The target is a DUF1476 domain-containing protein from Rhodospirillales.

Target sequence: MEDDHKKSGKKVLEERKRAFEAKYQQDEEIKFKTRNRANRLLGLWLAGKFGFGEAQTQAYAKDMIETGFADPEGAGVIAKALGDLATHGQNMSEHGLKREMERLTAIASEQIITEMLGDNA

Starting nanobody, numbered sequentially along the chain: EVQLQESGGGLVQAGGSLRLSCAASGSISDYLNVGWYRQAPGKQREVVAVISLKGRTLYVDSVKGRFTISRDNAKNTVYLQMNSLKPEDTAVYYCNVDNWEDLGLSEWGKGTLVTVSS

Computed backbone of the complex, before any changes:
Amino acid sequence: MEDDHKKSGKKVLEERKRAFEAKYQQDEEIKFKTRNRANRLLGLWLAGKFGFGEAQTQAYAKDMIETGFADPEGAGVIAKALGDLATHGQNMSEHGLKREMERLTAIASEQIITEMLGDNA
Amino acid sequence: EVQLQESGGGLVQAGGSLRLSCAASGSISDYLNVGWYRQAPGKQREVVAVISLKGRTLYVDSVKGRFTISRDNAKNTVYLQMNSLKPEDTAVYYCNVDNWEDLGLSEWGKGTLVTVSS
């Protein structure tokens, strides 16, 4: 039988995290920075798959961020990524790419929130 | 690493204009997005305007048609032209550049106060 004290501690921590995420998800600054970060992460990930050197990787990731500017749903970024994957002989379904983008966006969101918490102490 | 310094804030009557400048100590052509943000007393900091490396712009609805963001990469400066100012625009205005090289923290200026009197 699990210790009620341990269950209470985990529940309190999850409630704090959920409330914290809800507060920051409404912040326009956080939304904008998260999108840019996620697009950068996608560009780096794809550049690795394409075997780009450092300079080409940075140029590619910058182009991905620019492509995603003013595109909160990310349709342009997904379309560019699919085309580039095809050009480099790598087939990936749109569904699979969207799932990877969701994963990268979650990583970006945690990074941005963590950085903002450090700044607001 | 770059340091940012805002200028151009002050007291202005409603309907007036101000031009904010953000001077960077280094090249801003390596930064992808540059923006102006504002924070009124007791409120969260909010985005006002953002300009991309290629010059595309976004504005919050409350300032569309009144504010214009621009960047001059050769002068390492970002501008915010604020026209038809309203008391609701009263805030500390901050510029921000995303630092590409570290995948890390954004660079922020120290802010400049804009007060719009009725």

All structures and binding outcomes here are computed predictions, plausible estimates rather than measurements.

How do asparagine in place of Arg56 and arginine in place of Leu58 rate as changes to the binder?

Result: Harmful to predicted binding. No reliable pose emerges. The mutations remove Arg56's salt bridge to target Glu66 and Leu58's packing against target Phe69 and Ala70, which may explain the setback.

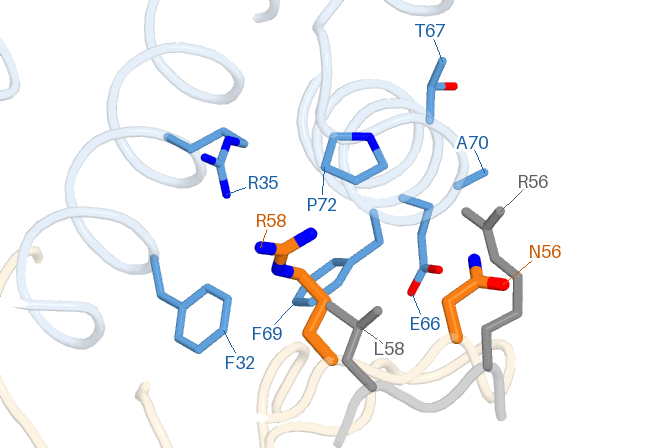
Arginine replacing Leu58 and asparagine replacing Arg56 near target Glu66, Phe69 and Ala70, with old side chains gray, new ones orange and target residues blue. Throughout, dashed lines are the polar contacts of just the one model drawn; the description keeps to bonds found in a majority of the models.

Do phenylalanine in place of Leu32, glutamine in place of Leu53, and serine in place of both Arg56 and Gly104 help or hinder?

Result: A large predicted help, making this the parent sequence. The binder's new Phe32 rests against target Asn36 and Ile65. Ser56 still touches target Phe69 but gives up the salt bridge, while binder Glu101 gains one with target Arg40. Gln53 and Ser104 make little contact, though no mutation can be credited alone.

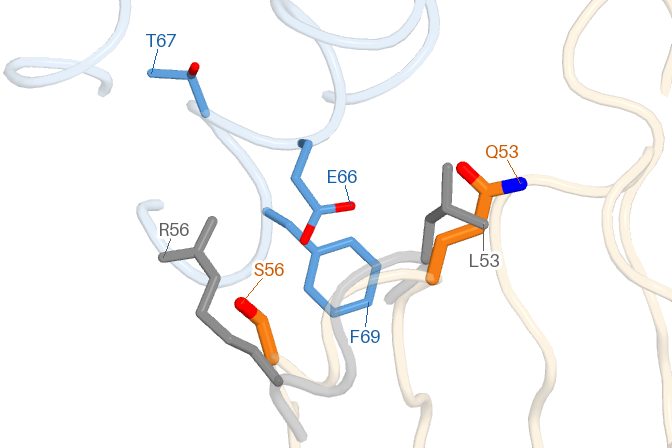
Serine replacing Arg56 and glutamine replacing Leu53, near target Glu66 and Phe69.

With tyrosine in place of Leu58 and glycine in place of Leu105, does the binder attach better?

Result: No, it is predicted to attach less well. Tyr58 reaches target Phe69 as well as target Phe32, and position 105 remains unengaged. The cost may lie elsewhere: binder Glu101 loses its salt bridge, and Leu103 leaves target Lys33 and Ile112.

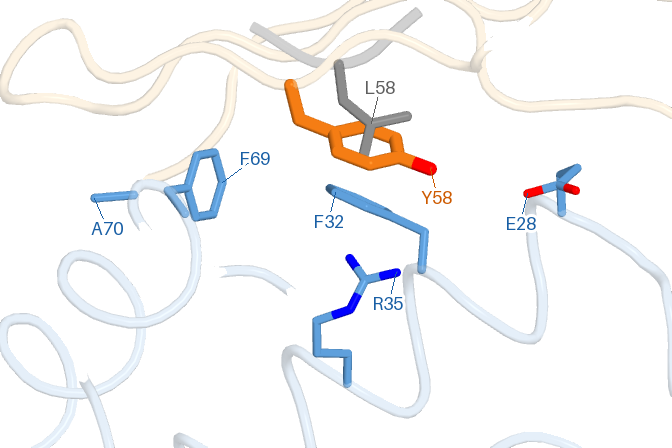
Tyrosine replacing Leu58, near target Phe32 and Phe69.

Which way would binding move with isoleucine in place of both Ser52 and Leu58, glutamate in place of Asp98 and leucine in place of Asp102?

Result: Sharply downward in the prediction, with no dependable pose. In the parent, Ser52 hydrogen-bonds to target Glu66 and Asp98 pairs with target Lys33. Isoleucine cannot supply that hydrogen bond, one possible cause among several.

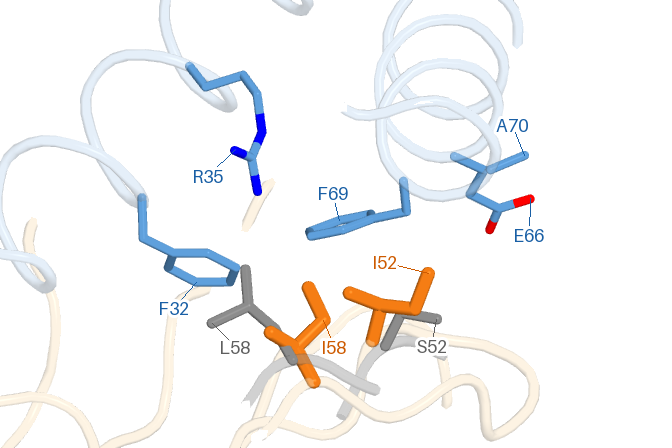
Isoleucines replacing Leu58 and Ser52, near target Phe32, Glu66 and Phe69.

How do leucine in place of Asn33 and isoleucine in place of Trp100 rate?

Result: Beneficial to predicted binding, and both join the parent sequence. Asn33 only grazes the target, whereas Leu33 settles against target Phe69, a natural partner for a nonpolar side chain. Ile100 keeps tryptophan's contacts with target Lys62 and Ile65, adding packing against Arg40 and a backbone hydrogen bond to Arg37.

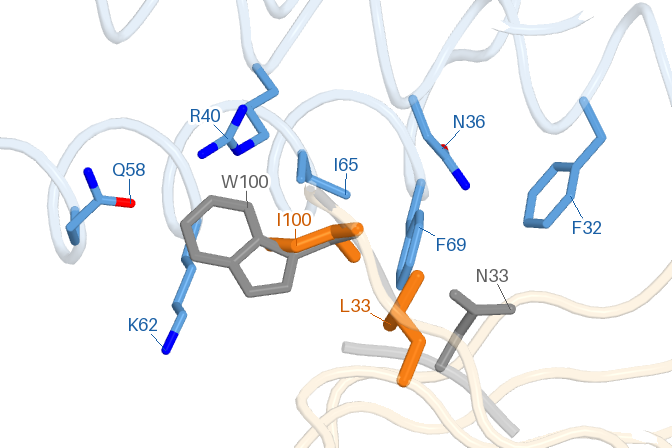
Isoleucine replacing Trp100 and leucine replacing Asn33, near target Arg40, Lys62, Ile65 and Phe69.

What is the verdict on glutamate in place of Ser29 and leucine in place of the binder's Phe32?

Result: Neither help nor hindrance to predicted binding, so the parent stays. Binder position 29 makes no lasting contact either way. Leu32 retains target Ile65 and Glu66 while losing Lys62, suggesting that a sizeable nonpolar side chain can serve without a ring.

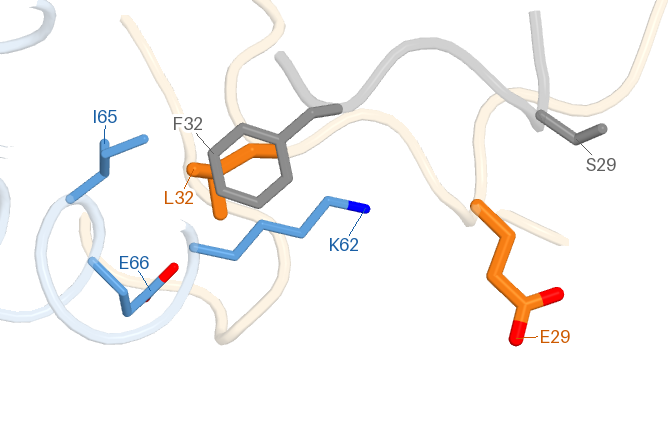
Leucine replacing binder Phe32 and glutamate replacing Ser29, with target Lys62, Ile65 and Glu66.

Does the binder hold better with valine in place of Phe32, alanine in place of both Leu33 and Val34, and arginine in place of Leu58?

Result: No, its modelled hold is far weaker. Of phenylalanine's three partners, Val32 keeps only target Ile65. Ala33 still touches target Phe69, and position 34 stays out of contact. Arg58 trades packing on two target rings for contact with Pro72 and a hydrogen bond to Phe69's backbone, and nearby target Arg35 may repel it.

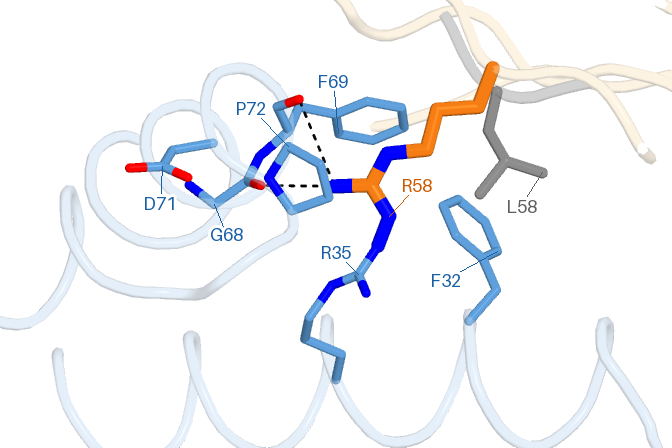
Arginine replacing Leu58 near target Arg35, Phe69 and Pro72, with the old binder laid onto the new pose.

Where would binding go if the parent acquired glutamate in place of both Phe32 and Lys54?

Result: Steeply downward, as modelled. Glu32 forms a salt bridge with target Arg40 but abandons phenylalanine's packing. Lys54 pairs with target Asp63 and Glu66, so reversing its charge removes both bridges and probably sits poorly against that acidic patch.

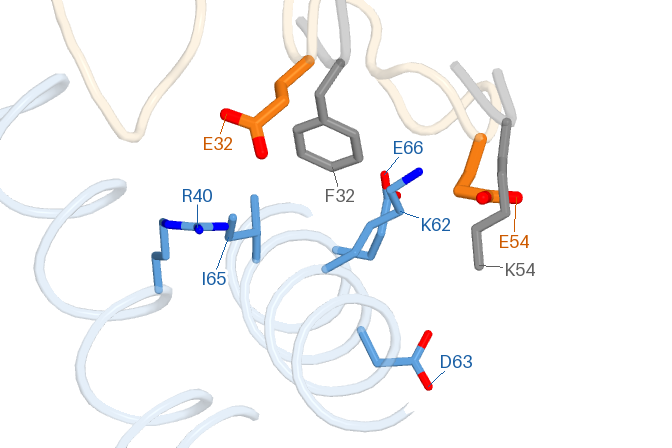
Glutamates replacing binder Phe32 and Lys54, near target Arg40, Asp63 and Glu66.

How should we rate alanine in place of Leu33 and tryptophan in place of Ile100?

Result: Very harmful to expected binding. The short Ala33 loses touch with target Phe69. Trp100 keeps target Ile65 and the backbone bond to Arg37, but swaps target Arg40 and Lys62 for target Phe32 and Asn36. Either change could be responsible.

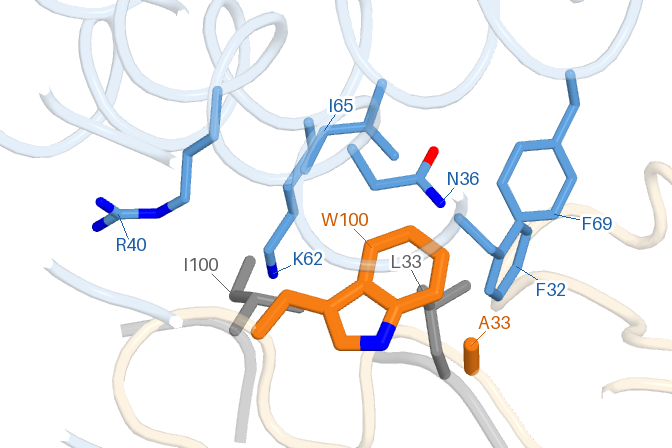
Tryptophan replacing Ile100 and alanine replacing Leu33, near target Phe32, Asn36, Ile65 and Phe69.

Are tyrosine in place of binder Phe32 and isoleucine in place of Thr57 a help, a hindrance or neither?

Result: A predicted hindrance. Tyr32 hydrogen-bonds to target Glu66 but leaves Ile65, and binder Lys54 loses its bridge to that glutamate. Position 57 hardly meets the target, so the added hydroxyl is the likelier cause.

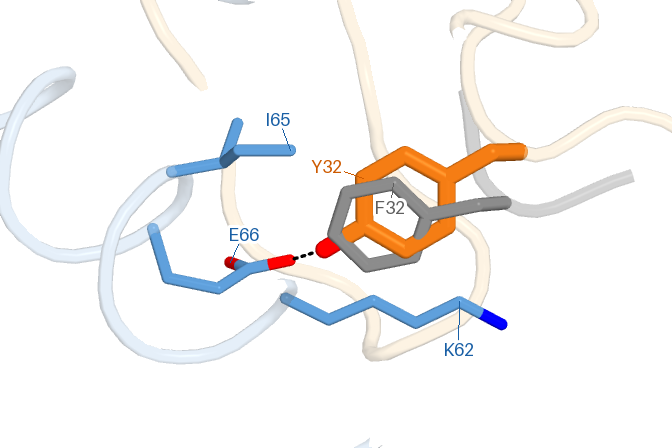
Tyrosine replacing binder Phe32, near target Lys62, Ile65 and Glu66.

Is attachment better with glutamate in place of Ser52 and threonine in place of Glu101?

Result: No, it is computed to be much worse, and the pose is uncertain. Judging from the parent, Glu52 would bring a negative charge beside target Glu66, while Thr101 cannot keep the salt bridge to target Arg40.

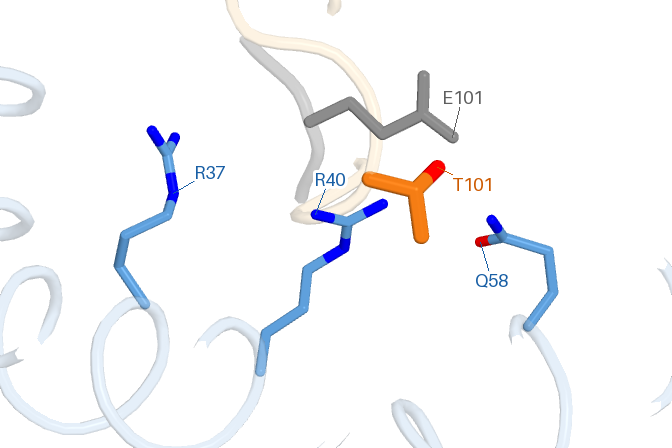
Threonine replacing Glu101, near target Arg37, Arg40 and Gln58.

In which direction would lysine in place of Ser52 and valine in place of Leu103 move binding?

Result: Far downward, the prediction says. Lys52 replaces serine's hydrogen bond to target Glu66 with a salt bridge, while Val103 loses target Met116 but keeps Lys33 and Ile112. Binder Ser56 and Glu101 also lose some packing. These modest changes do not readily explain so large a drop.

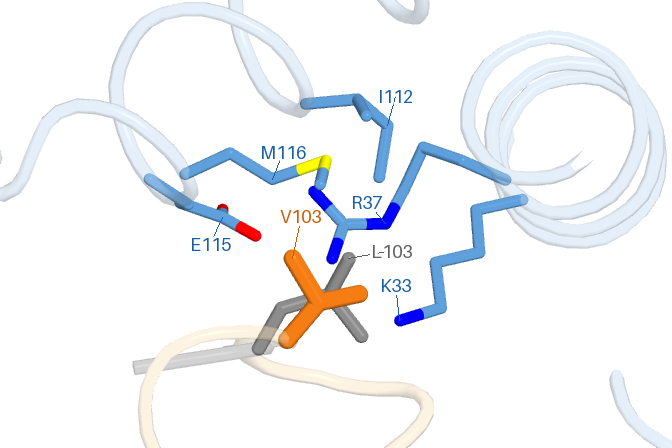
Valine replacing Leu103, near target Lys33, Ile112 and Met116.

How do histidine in place of binder Phe32 and glutamate in place of Leu103 measure up?

Result: Very harmful to modelled binding. His32 hydrogen-bonds to target Lys62 but lets go of Ile65 and Glu66. Glu103 loses all of leucine's contacts and lies near target Glu115, where the like charges probably repel.

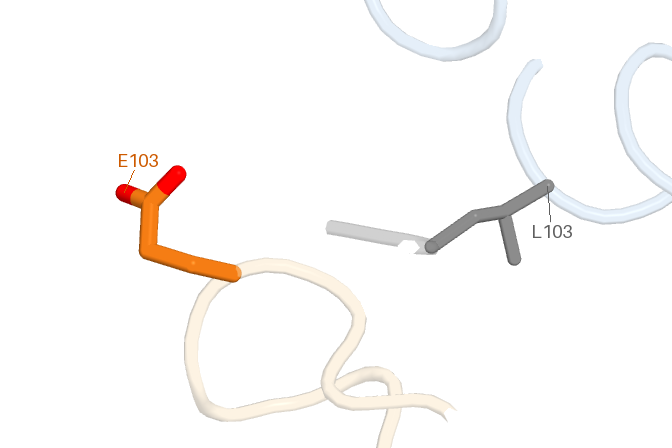
Glutamate replacing Leu103, with the old binder laid onto the new pose and no target residue close enough to draw.

Does it help the binder to put proline in place of Phe32, arginine in place of Ser52, tyrosine in place of Ser56 and leucine in place of Ser104?

Result: It is a major predicted hindrance, leaving no trustworthy pose. The parent's Phe32, Ser52 and Ser56 all touch target Glu66, so losing the ring and enlarging both serines may spoil the fit there.

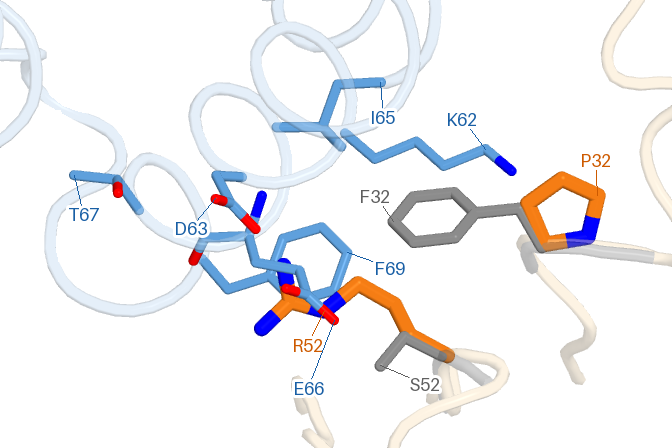
Arginine replacing Ser52 and proline replacing binder Phe32 near target Lys62, Ile65 and Glu66, with the variant laid onto the earlier pose.

Does the binder attach better with phenylalanine in place of Leu58 and asparagine in place of Leu103?

Result: Yes, it is predicted to, and this becomes the parent sequence. Phe58 meets the same target rings as leucine, Phe32 and Phe69, perhaps with a better aromatic fit. Asn103 gives up target Ile112 and Met116 but hydrogen-bonds to Lys33 and keeps the backbone bond to Glu115. The trial does not separate their contributions.

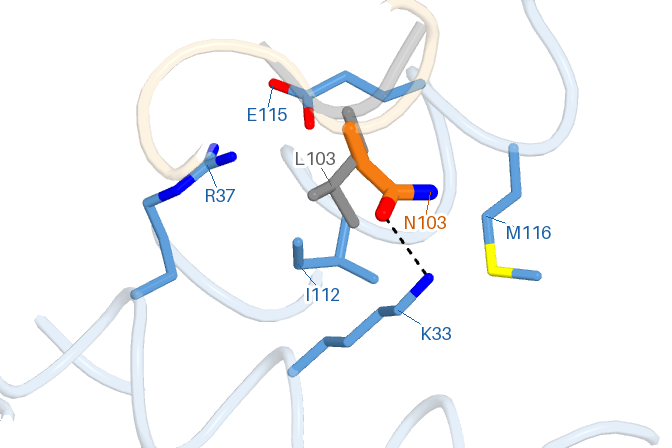
Asparagine replacing Leu103, near target Lys33, Ile112, Glu115 and Met116.

Where would binding head with asparagine in place of binder Phe32, glycine in place of Thr57, and methionine in place of both Glu101 and Asn103?

Result: A long way down, as computed. The pose shifts, and Asn32 holds only target Lys62. Met101 gains packing but forfeits the salt bridge to target Arg40, while Met103 and Gly57 make little or no contact. Binder Arg45 also loses its bridge to target Glu29, suggesting widespread disruption.

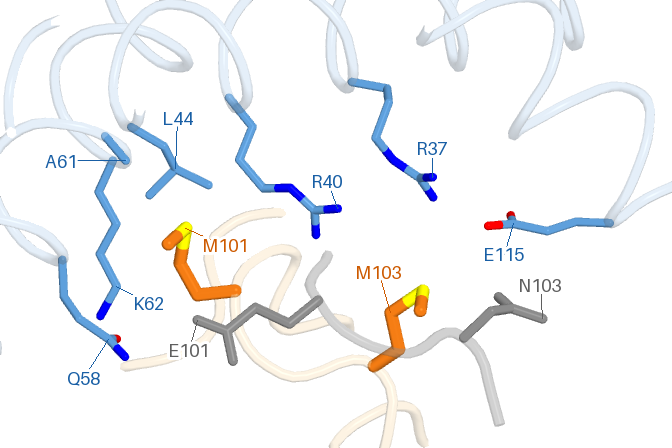
Methionines replacing Glu101 and Asn103 near target Arg37, Arg40 and Glu115, with the old binder laid onto the new pose.

How do tryptophan in place of Ile100 and leucine in place of Asn103 rate?

Result: Neutral for predicted binding, so the parent stays. Trp100 lies against target Arg40, Ala61, Lys62 and Ile65, without the backbone bond to Arg37, and Leu103 regains target Ile112 and Met116. Unless their effects cancel, both seem tolerated, hinting that alanine at binder position 33 drives the drop when paired with Trp100.

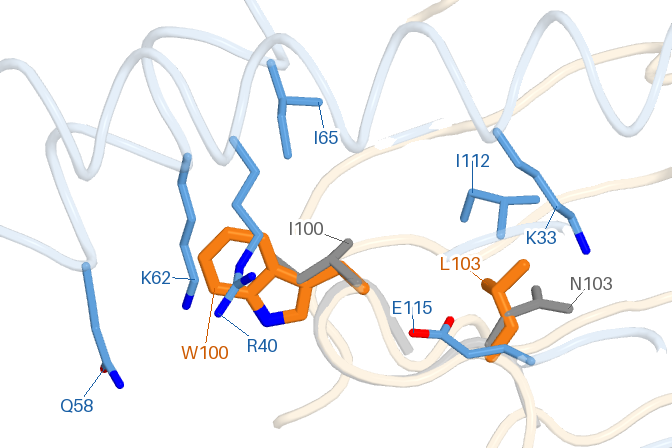
Leucine replacing Asn103 and tryptophan replacing Ile100, near target Lys33, Arg40, Ile65 and Ile112.

The best design comes from the trial that introduces Phe58 and Asn103. It also carries Phe32, Leu33, Gln53, Ser56, Ile100 and Ser104, has a confidently modelled interface, and is predicted to bind far better than the starting nanobody.

Final sequence: EVQLQESGGGLVQAGGSLRLSCAASGSISDYFLVGWYRQAPGKQREVVAVISQKGSTFYVDSVKGRFTISRDNAKNTVYLQMNSLKPEDTAVYYCNVDNIEDNSLSEWGKGTLVTVSS

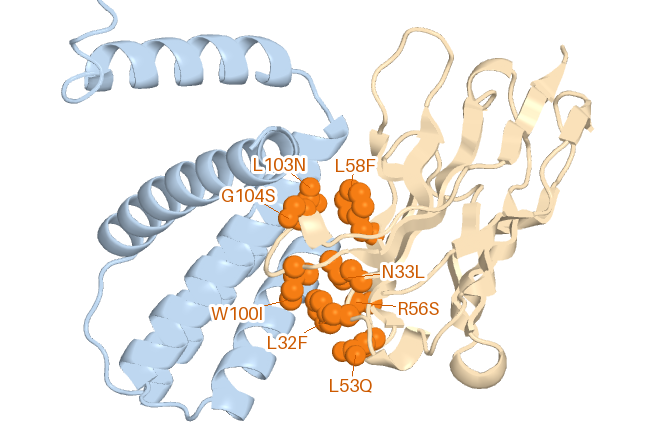
The whole final complex, with the target pale blue, the binder pale orange and side chains that differ from the start as orange spheres.

What does this target want from a binder? Every trial combines mutations, so preferences at single positions are inferences. The predictions favor nonpolar packing: phenylalanine or leucine at binder position 32 and isoleucine, or possibly tryptophan, at 100 against target Ile65, leucine at 33 against target Phe69, and phenylalanine at 58 against target Phe32 and Phe69.

Around that core they favor matched charges, with binder Lys54 facing target Asp63 and Glu66, Glu101 facing target Arg40, and Arg45 facing target Glu29. They also favor a small serine at 52 to hydrogen-bond with target Glu66, and asparagine or leucine at 103 beside target Lys33. They argue against small or polar residues at binder position 32, alanine at 33, bulkier residues at 52, arginine at 58, glutamate at 54 or 103, and removing the negative charge at 101.